# Swapping side chains on a nanobody against a hotdog domain

The target is an AfsA-related hotdog domain-containing protein from Gammaproteobacteria, possibly just one domain of it: MCSLEKFVNDKSNVNSHKKQDENILIGASEPVEHKNNLYVMPLIIDERCELMSDHQTGQHIQGMLLVEAGRQAFIAVTEEWIYSKEVGRYYVINEMAINFSNFVFPLPALIHFEFFEKDINDRRGRFKGQVRVTQNQTVCATMDVSFTVYPSSMIYKKEKDLADVAVNTALLNVVTEIQQVAHA

The starting binder is a 125-residue nanobody: QVQLVETGGGLVQAGGSLRLSCAASGRTSSINPMAWFRQAPGTEREFVALIAGGGRSHYADSVKGRFVISRDNDKNMAYLQMNSLKSEDTAIYYCGAESKTGKYSGSLIDQIAYWGQGTQVTVSS

In silico complex, binder last:
Amino acid sequence: MCSLEKFVNDKSNVNSHKKQDENILIGASEPVEHKNNLYVMPLIIDERCELMSDHQTGQHIQGMLLVEAGRQAFIAVTEEWIYSKEVGRYYVINEMAINFSNFVFPLPALIHFEFFEKDINDRRGRFKGQVRVTQNQTVCATMDVSFTVYPSSMIYKKEKDLADVAVNTALLNVVTEIQQVAHA
Amino acid sequence: QVQLVETGGGLVQAGGSLRLSCAASGRTSSINPMAWFRQAPGTEREFVALIAGGGRSHYADSVKGRFVISRDNDKNMAYLQMNSLKSEDTAIYYCGAESKTGKYSGSLIDQIAYWGQGTQVTVSS
């Protein structure tokens, strides 16, 4: 009970990329003993959370809340254990698939995040992994993810370059269409 | 293509302190995180502490509160400050490092791509 209260009340140091504390759905992560690829954290449900205000099911937690908790989990773990807190980073989700196998009730629950693969260089980090939500030692949801992490400055440049190409392509198409009509 | 060299081992009285250093050379940009393990005679090599590139650290329960891991990324060094030493801390201490690429499998020890030669720490009562 003491360790659970610690997890439930400790949102400090969680970098979930959420602006408001009541929307943070996870506590601080800890590596599983003797592993550097598996992390555990409590699922924390604040009644002020916007997803909870739309809850329509009786006694169990909505599936979309578990998806968001999973998203927060892999971001927070990657920010905390892989990268320096001094550099702003942008996360691109490449693939995300979730399976719900059991109900999660509003009782103590844990979120596990496991890295399967990493490929990190100076330009970006690519990862594959799995989030698992457990309650009473039962897996209730499993979310497979692949994602890429960029320094914010690099993704900004990439987005600008892609936008410039898209604009130029659109402009060329309009000029071509006008020329085709003029020769008709 | 990474070499790790431990220094700082020796004989120390129980209750004393010792600081281990691990120097990384070669393609040091290809490794993260760094860790310390130890092995006493007749036992398996066991995890002591790990420090990730972002500075977050993790410790075995047996050393929590007594040992502090740190790193200097500019010098490619990792350190293990060992305080309040006990006779059961007597072991060969190894520095290890993970590759930045690859699949995760097995335990942390299985993830270590590069090992140092080890340095002996002996705690006398």

The site includes the target's loop from Glu33 to Asn37, a helical stretch around Trp81, and a strand from Phe115 to Asn121. Numbering runs sequentially along each chain, without an antibody scheme. Every structure and outcome here is computed, and none is measured in a lab. Each mutant is built from the best design so far and compared with it, and swaps are always in the binder.

## Along the strand and beside the helix

Gly102, in the binder's CDR3 loop, shares a backbone hydrogen bond with target Lys118. What happens on swapping Gly102 to Leu?

Result: The swap is predicted to be deleterious. No reliable binding arrangement emerges, perhaps because this position needs glycine's small size or backbone flexibility.

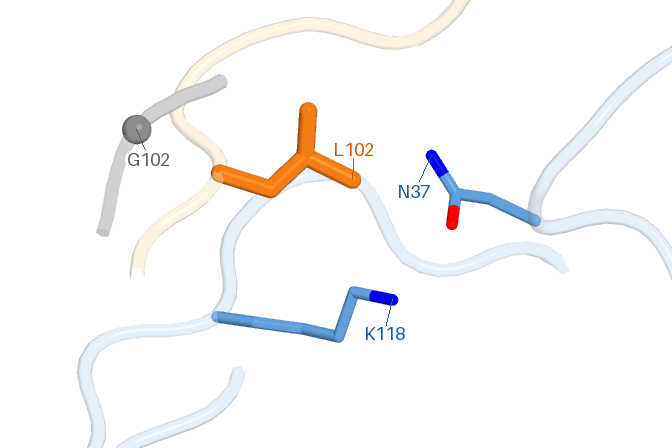
Gly102 to Leu near target Asn37 and Lys118, with the old residue gray, the new one orange and the target's residues blue. Here and below, any dashes link polar atoms that lie close in one sampled model; the description keeps to bonds found in a majority of the models.

In CDR2, Ser57 only grazes target Trp81. Does Ser57 to Ala matter?

Result: The prediction is neutral, so serine stays. Alanine makes no consistent target contact, and the hydroxyl seems to contribute little.

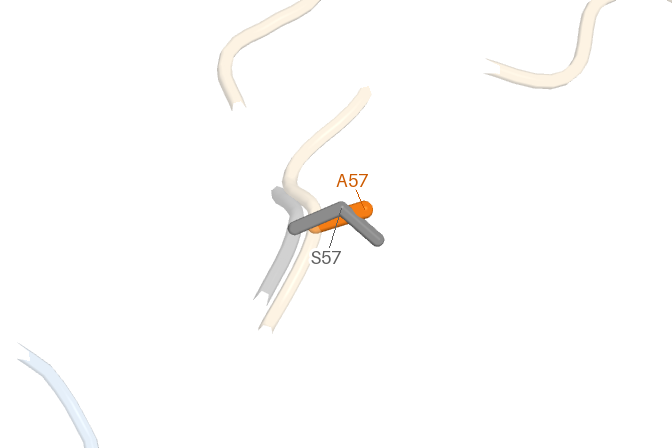
Ser57 to Ala, with no target residue close enough to be drawn.

## Around target Asn36 and Glu80

Binder Leu108 and Gln111 both rest against target Asn36. How does CDR3 respond to Leu108 to Trp with Gln111 to Met?

Result: This pair is computed to be favorable and becomes the best design so far. Trp108 reaches target Pro31, while Met111 just brushes target Lys118. Binder Leu50 gains contact with target Trp81, though binder Lys100 loses its backbone bond to target Ile120. The larger ring may bury more surface, but this mutant alone cannot separate the swaps.

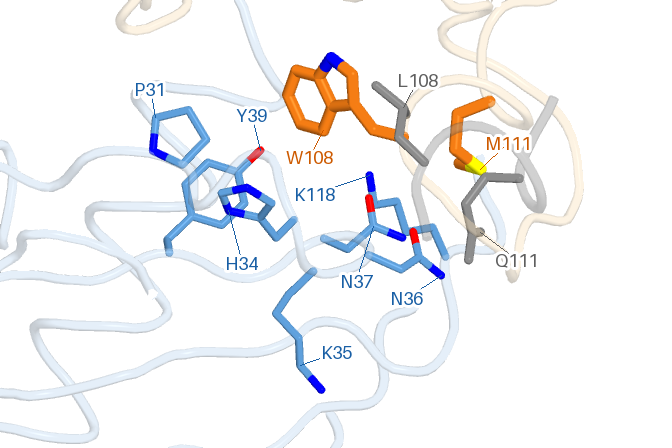
Leu108 to Trp and Gln111 to Met, with target residues including Pro31, His34, Asn36 and Lys118.

Binder Ser57 now lightly touches target Glu30 and Trp81, and binder Gly106 skims target Asn36. What about Ser57 to Arg plus Gly106 to Glu?

Result: Together they are predicted to be neutral, and neither is kept. Glu106 forms a salt bridge with target Lys35 and a backbone bond with target Asn36, while Arg57 stays peripheral. Binder Asn32 loses a hydrogen bond to target Ile82, which may offset the gains.

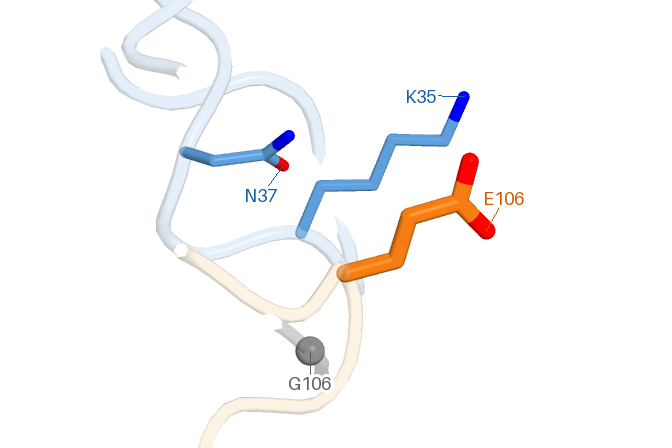
Gly106 to Glu beside target Lys35 and Asn37, with the old binder laid onto the new pose.

Binder Arg56 forms salt bridges with target Glu30 and Glu80, bonds to the backbone of target Ser29 and leans on target Trp81. Binder Tyr59 has no regular partner. How do Arg56 to Thr and Tyr59 to His fare?

Result: The mutant is computed to be unfavorable. Thr56 hydrogen-bonds to target Glu80 and still meets Trp81, while His59 stays out of contact. The lost salt bridges could matter, but so could an indirect effect of His59 on CDR2.

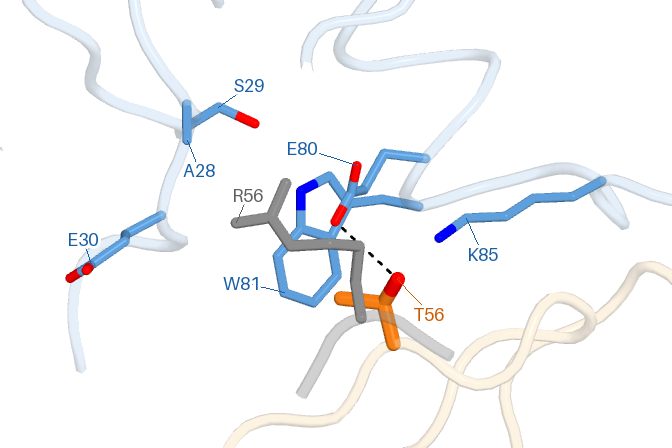
Arg56 to Thr, with target residues including Ser29, Glu30, Glu80 and Trp81.

Binder Met111 makes only glancing contact with target Lys118. What does Met111 to Gln, a return to the starting residue, do?

Result: It is predicted to be beneficial and is carried forward. Gln111 hydrogen-bonds to target Asn36, suggesting that an amide suits this polar neighbor. Binder Trp108 gains contact with target His34, and binder Lys100 recovers its bond to target Ile120. Trp108 is now the only difference from the start, so it earns credit for the net gain.

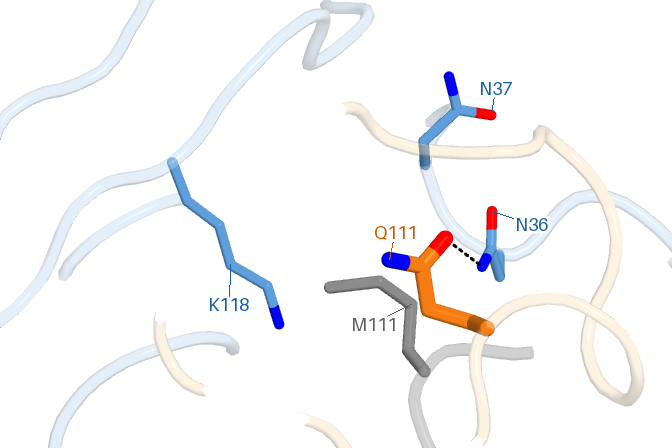
Met111 to Gln near target Asn36, Asn37 and Lys118.

## Target Lys118 and the Trp81 patch

Binder Asn32 grazes target Ile82, and binder Gly102 pairs with the backbone of target Lys118. What follows from Asn32 to Asp with Gly102 to Arg?

Result: The combination is predicted to be deleterious. Arg102 keeps the backbone bond and Asp32 remains marginal, but target Lys118 loses its salt bridge to binder Glu98 and its hydrogen bond to binder Ser99. A positive side chain near that lysine may disturb the network, though Asp32 could contribute.

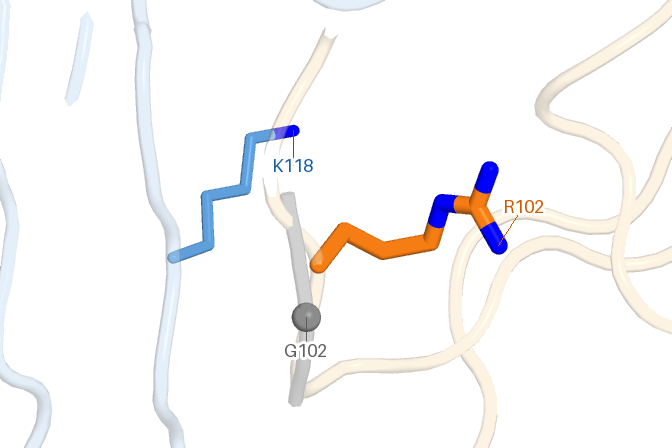
Gly102 to Arg beside target Lys118.

In the best design so far, Arg56 lies against target Glu80 and Trp81, forming a salt bridge with the glutamate. How does Arg56 to Val compare?

Result: This single swap is computed to be strongly favorable and is kept. Val56 sits against target Trp81, and the salt bridge is gone. A compact nonpolar group probably suits the indole ring better than a long, charged one. Similarly shaped threonine brought no gain earlier, but it is more polar and came with a second swap.

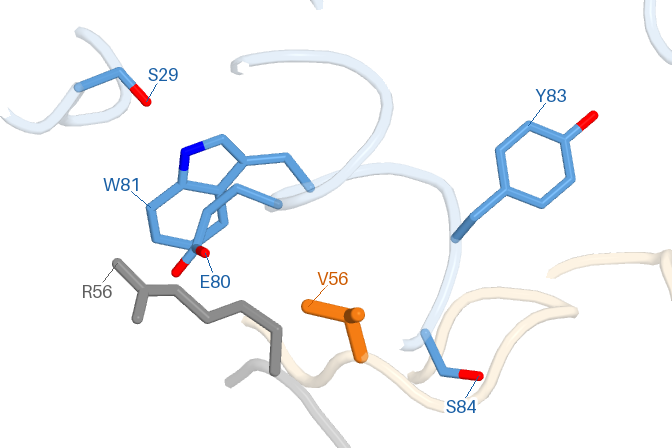
Arg56 to Val, with target Ser29, Glu80, Trp81, Tyr83 and Ser84.

## The strand around target Phe116

Binder Tyr104 lies across target Asn37 and Phe115 through Lys118, sharing a backbone bond with Phe116. Binder Ser29 skims target Asp122. What is the effect of Ser29 to Val with Tyr104 to Arg?

Result: A strongly deleterious effect is predicted, and the binder cannot be placed with confidence. Losing the ring's broad contact is the likelier cause, although Val29 is not tested alone.

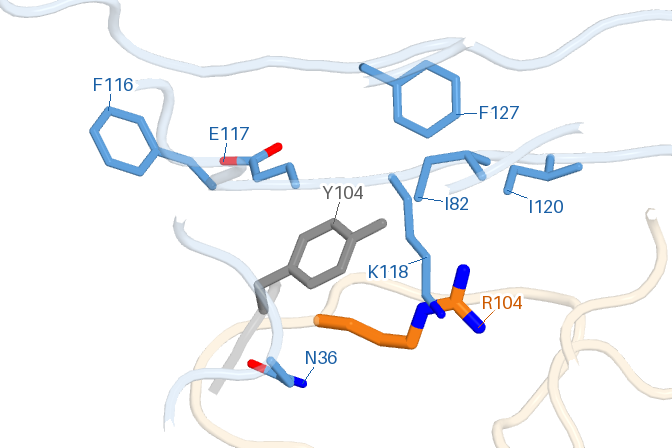
Tyr104 to Arg, laid onto the earlier design's pose, near target residues including Phe116, Glu117 and Lys118.

Close to that tyrosine and its strand contacts, the backbone of binder Gly106 hydrogen-bonds to target Asn36. How about Tyr104 to Glu with Gly106 to Tyr?

Result: The pair is computed to be highly unfavorable, with no convincing docking. Glu104 might repel target Glu117, and a tyrosine two positions along apparently cannot stand in for the original.

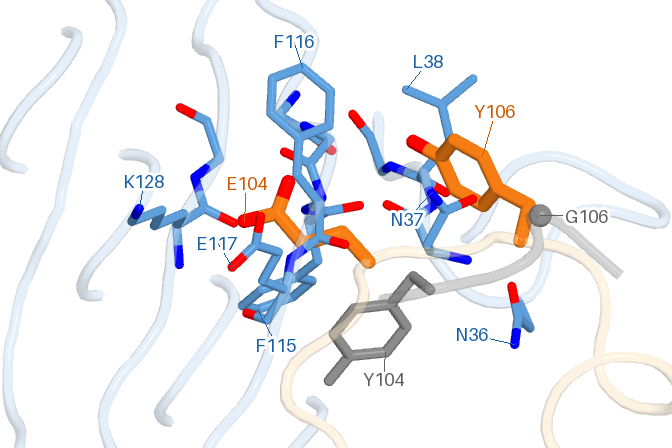
Tyr104 to Glu and Gly106 to Tyr, laid onto the earlier design's pose, with target residues including Asn36, Phe115 and Glu117.

## CDR1 and CDR2 at the flanks

Binder His58 rests on target Trp81, while binder Ser29 sits at the edge of target Asp122. What do Ser29 to His and His58 to Phe bring?

Result: They are predicted to be strongly deleterious. The complex has no dependable arrangement, leaving no contacts to explain which swap is responsible.

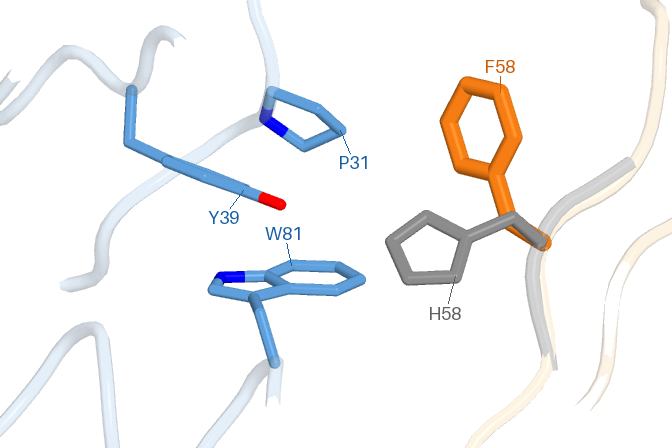
His58 to Phe, laid onto the earlier design's pose, with target Pro31, Tyr39 and Trp81.

Binder Ile31 nestles against target Ile120, and binder Gly102 still bonds to target Lys118. Where do Ile31 to Asp and Gly102 to Glu lead?

Result: The computed outcome is very unfavorable, without a well-defined complex. Aspartate would put a charge into a nonpolar contact, and glutamate may restrict the backbone at position 102. Either could be enough.

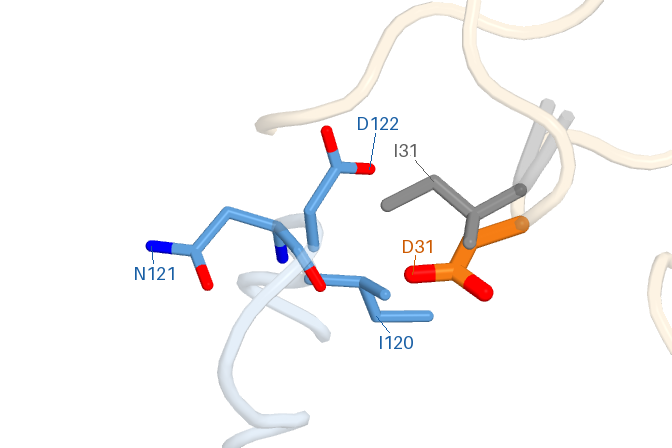
Ile31 to Asp, laid onto the earlier design's pose, beside target Ile120, Asn121 and Asp122.

Binder Gly54 makes faint contact with target Ser84. What changes with Gly54 to Arg?

Result: This swap is predicted to be strongly deleterious. Arg54 makes extensive contacts, including a salt bridge to target Glu79, but lies near the like charge of target Arg89. The binder shifts, its Ser99 and Lys100 lose their bonds to the target strand, and its His58 leaves target Trp81. Making room for arginine seems to cost more than the new contacts return.

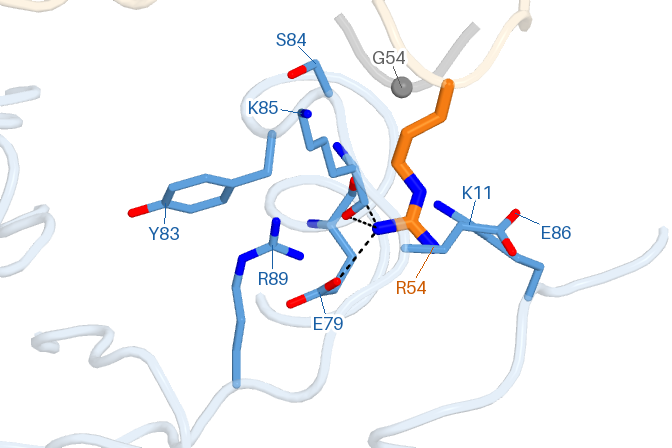
Gly54 to Arg near target residues including Glu79, Ser84 and Arg89, with the old binder laid onto the new pose.

With binder Gly54 beside target Ser84 and binder Tyr104 spanning the target strand, how does Gly54 to Leu plus Tyr104 to His turn out?

Result: It is computed to be highly unfavorable. Leu54 meets target Ser84 through Glu86, while His104 contacts target Asn37 and Lys118 but lacks the Phe116 bond. The binder shifts and again loses its Ser99 and Lys100 bonds, hinting that bulk at position 54 adds to the cost of a smaller ring.

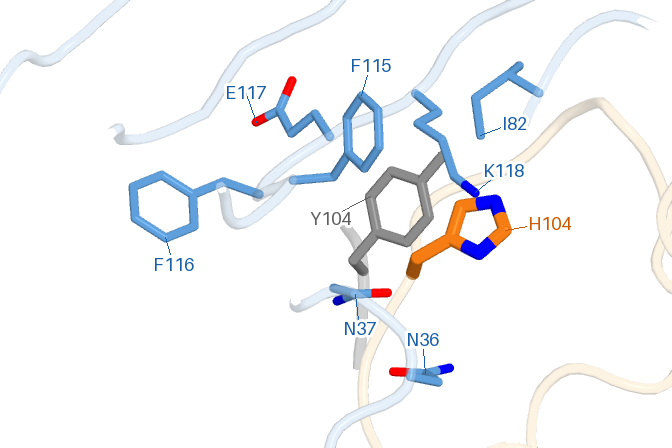
Tyr104 to His, with target residues including Asn37, Phe116 and Lys118.

## The CDR3 backbone

The backbone of binder Ser107 hydrogen-bonds to target Asn36, and binder Ile31 touches target Ile120. What comes of Ile31 to Val with Ser107 to Val?

Result: Although chemically modest, the swaps are predicted to be strongly deleterious, and no credible binding mode appears. Val31 may reach its partner less well, or the branching of Val107 may distort the loop.

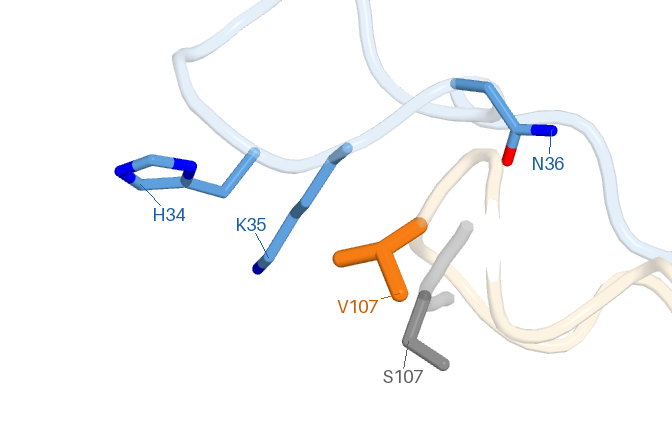
Ser107 to Val beside target His34, Lys35 and Asn36.

Binder Ser99 uses its backbone to hydrogen-bond with target Lys118. Does Ser99 to Gln make a difference?

Result: On its own, the swap is computed to be very unfavorable, leaving the binder's placement uncertain. A backbone contact does not explain this directly, but the small serine may help shape CDR3.

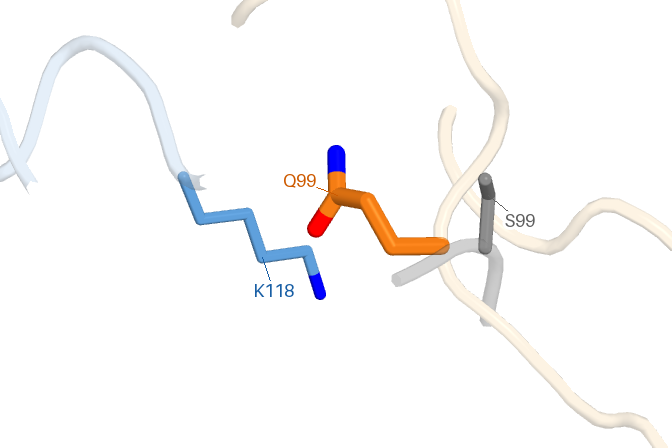
Ser99 to Gln, laid onto the earlier design's pose, near target Lys118.

Binder Lys100 pairs backbones with target Ile120, and binder Gln111 hydrogen-bonds to target Asn36. What about Lys100 to Ala with Gln111 to Phe?

Result: The prediction is strongly deleterious, with no trustworthy complex. Phenylalanine cannot make the amide's hydrogen bond, which fits the earlier preference for glutamine over methionine. Ala100 may share the blame.

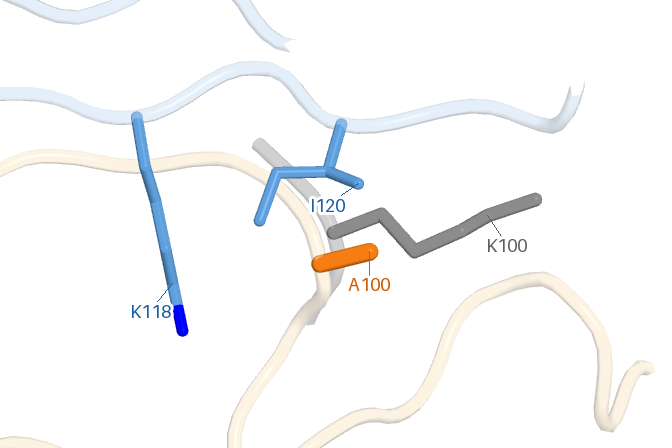
Lys100 to Ala near target Lys118 and Ile120.

## What this target wants from a binder

The best design overall carries Arg56 to Val and Leu108 to Trp: QVQLVETGGGLVQAGGSLRLSCAASGRTSSINPMAWFRQAPGTEREFVALIAGGGVSHYADSVKGRFVISRDNDKNMAYLQMNSLKSEDTAIYYCGAESKTGKYSGSWIDQIAYWGQGTQVTVSS

It is computed to be far more favorable than the start, with moderate confidence in its predicted interface.

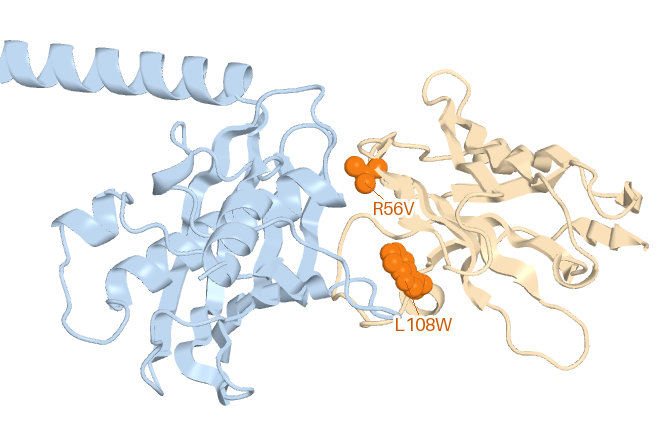
The final complex, with the target pale blue, the binder pale orange, and binder Val56 and Trp108 as orange spheres.

The predictions favor a CDR3 that runs along the target strand, with binder Lys100, Gly102 and Tyr104 making backbone bonds to target Ile120, Lys118 and Phe116, respectively. They favor keeping serine at 99, glycine at 102 and the broad tyrosine ring at 104, although the tyrosine is only replaced alongside other swaps. Binder Glu98 adds a salt bridge to target Lys118, and binder Ile31 gives target Ile120 a nonpolar partner.

At the target's His34 to Asn36 loop, the preferred binder has a large aromatic at 108, an amide at 111, and backbone bonds from Gly106 and Ser107. At target Trp81, it has a compact nonpolar residue at 56, with its own His58 alongside.

The predictions argue against enlarging binder positions 54, 99 or 102, and against adding salt bridges for their own sake. They favor a close fit at the target's helix and loop that leaves the pairing along its strand intact.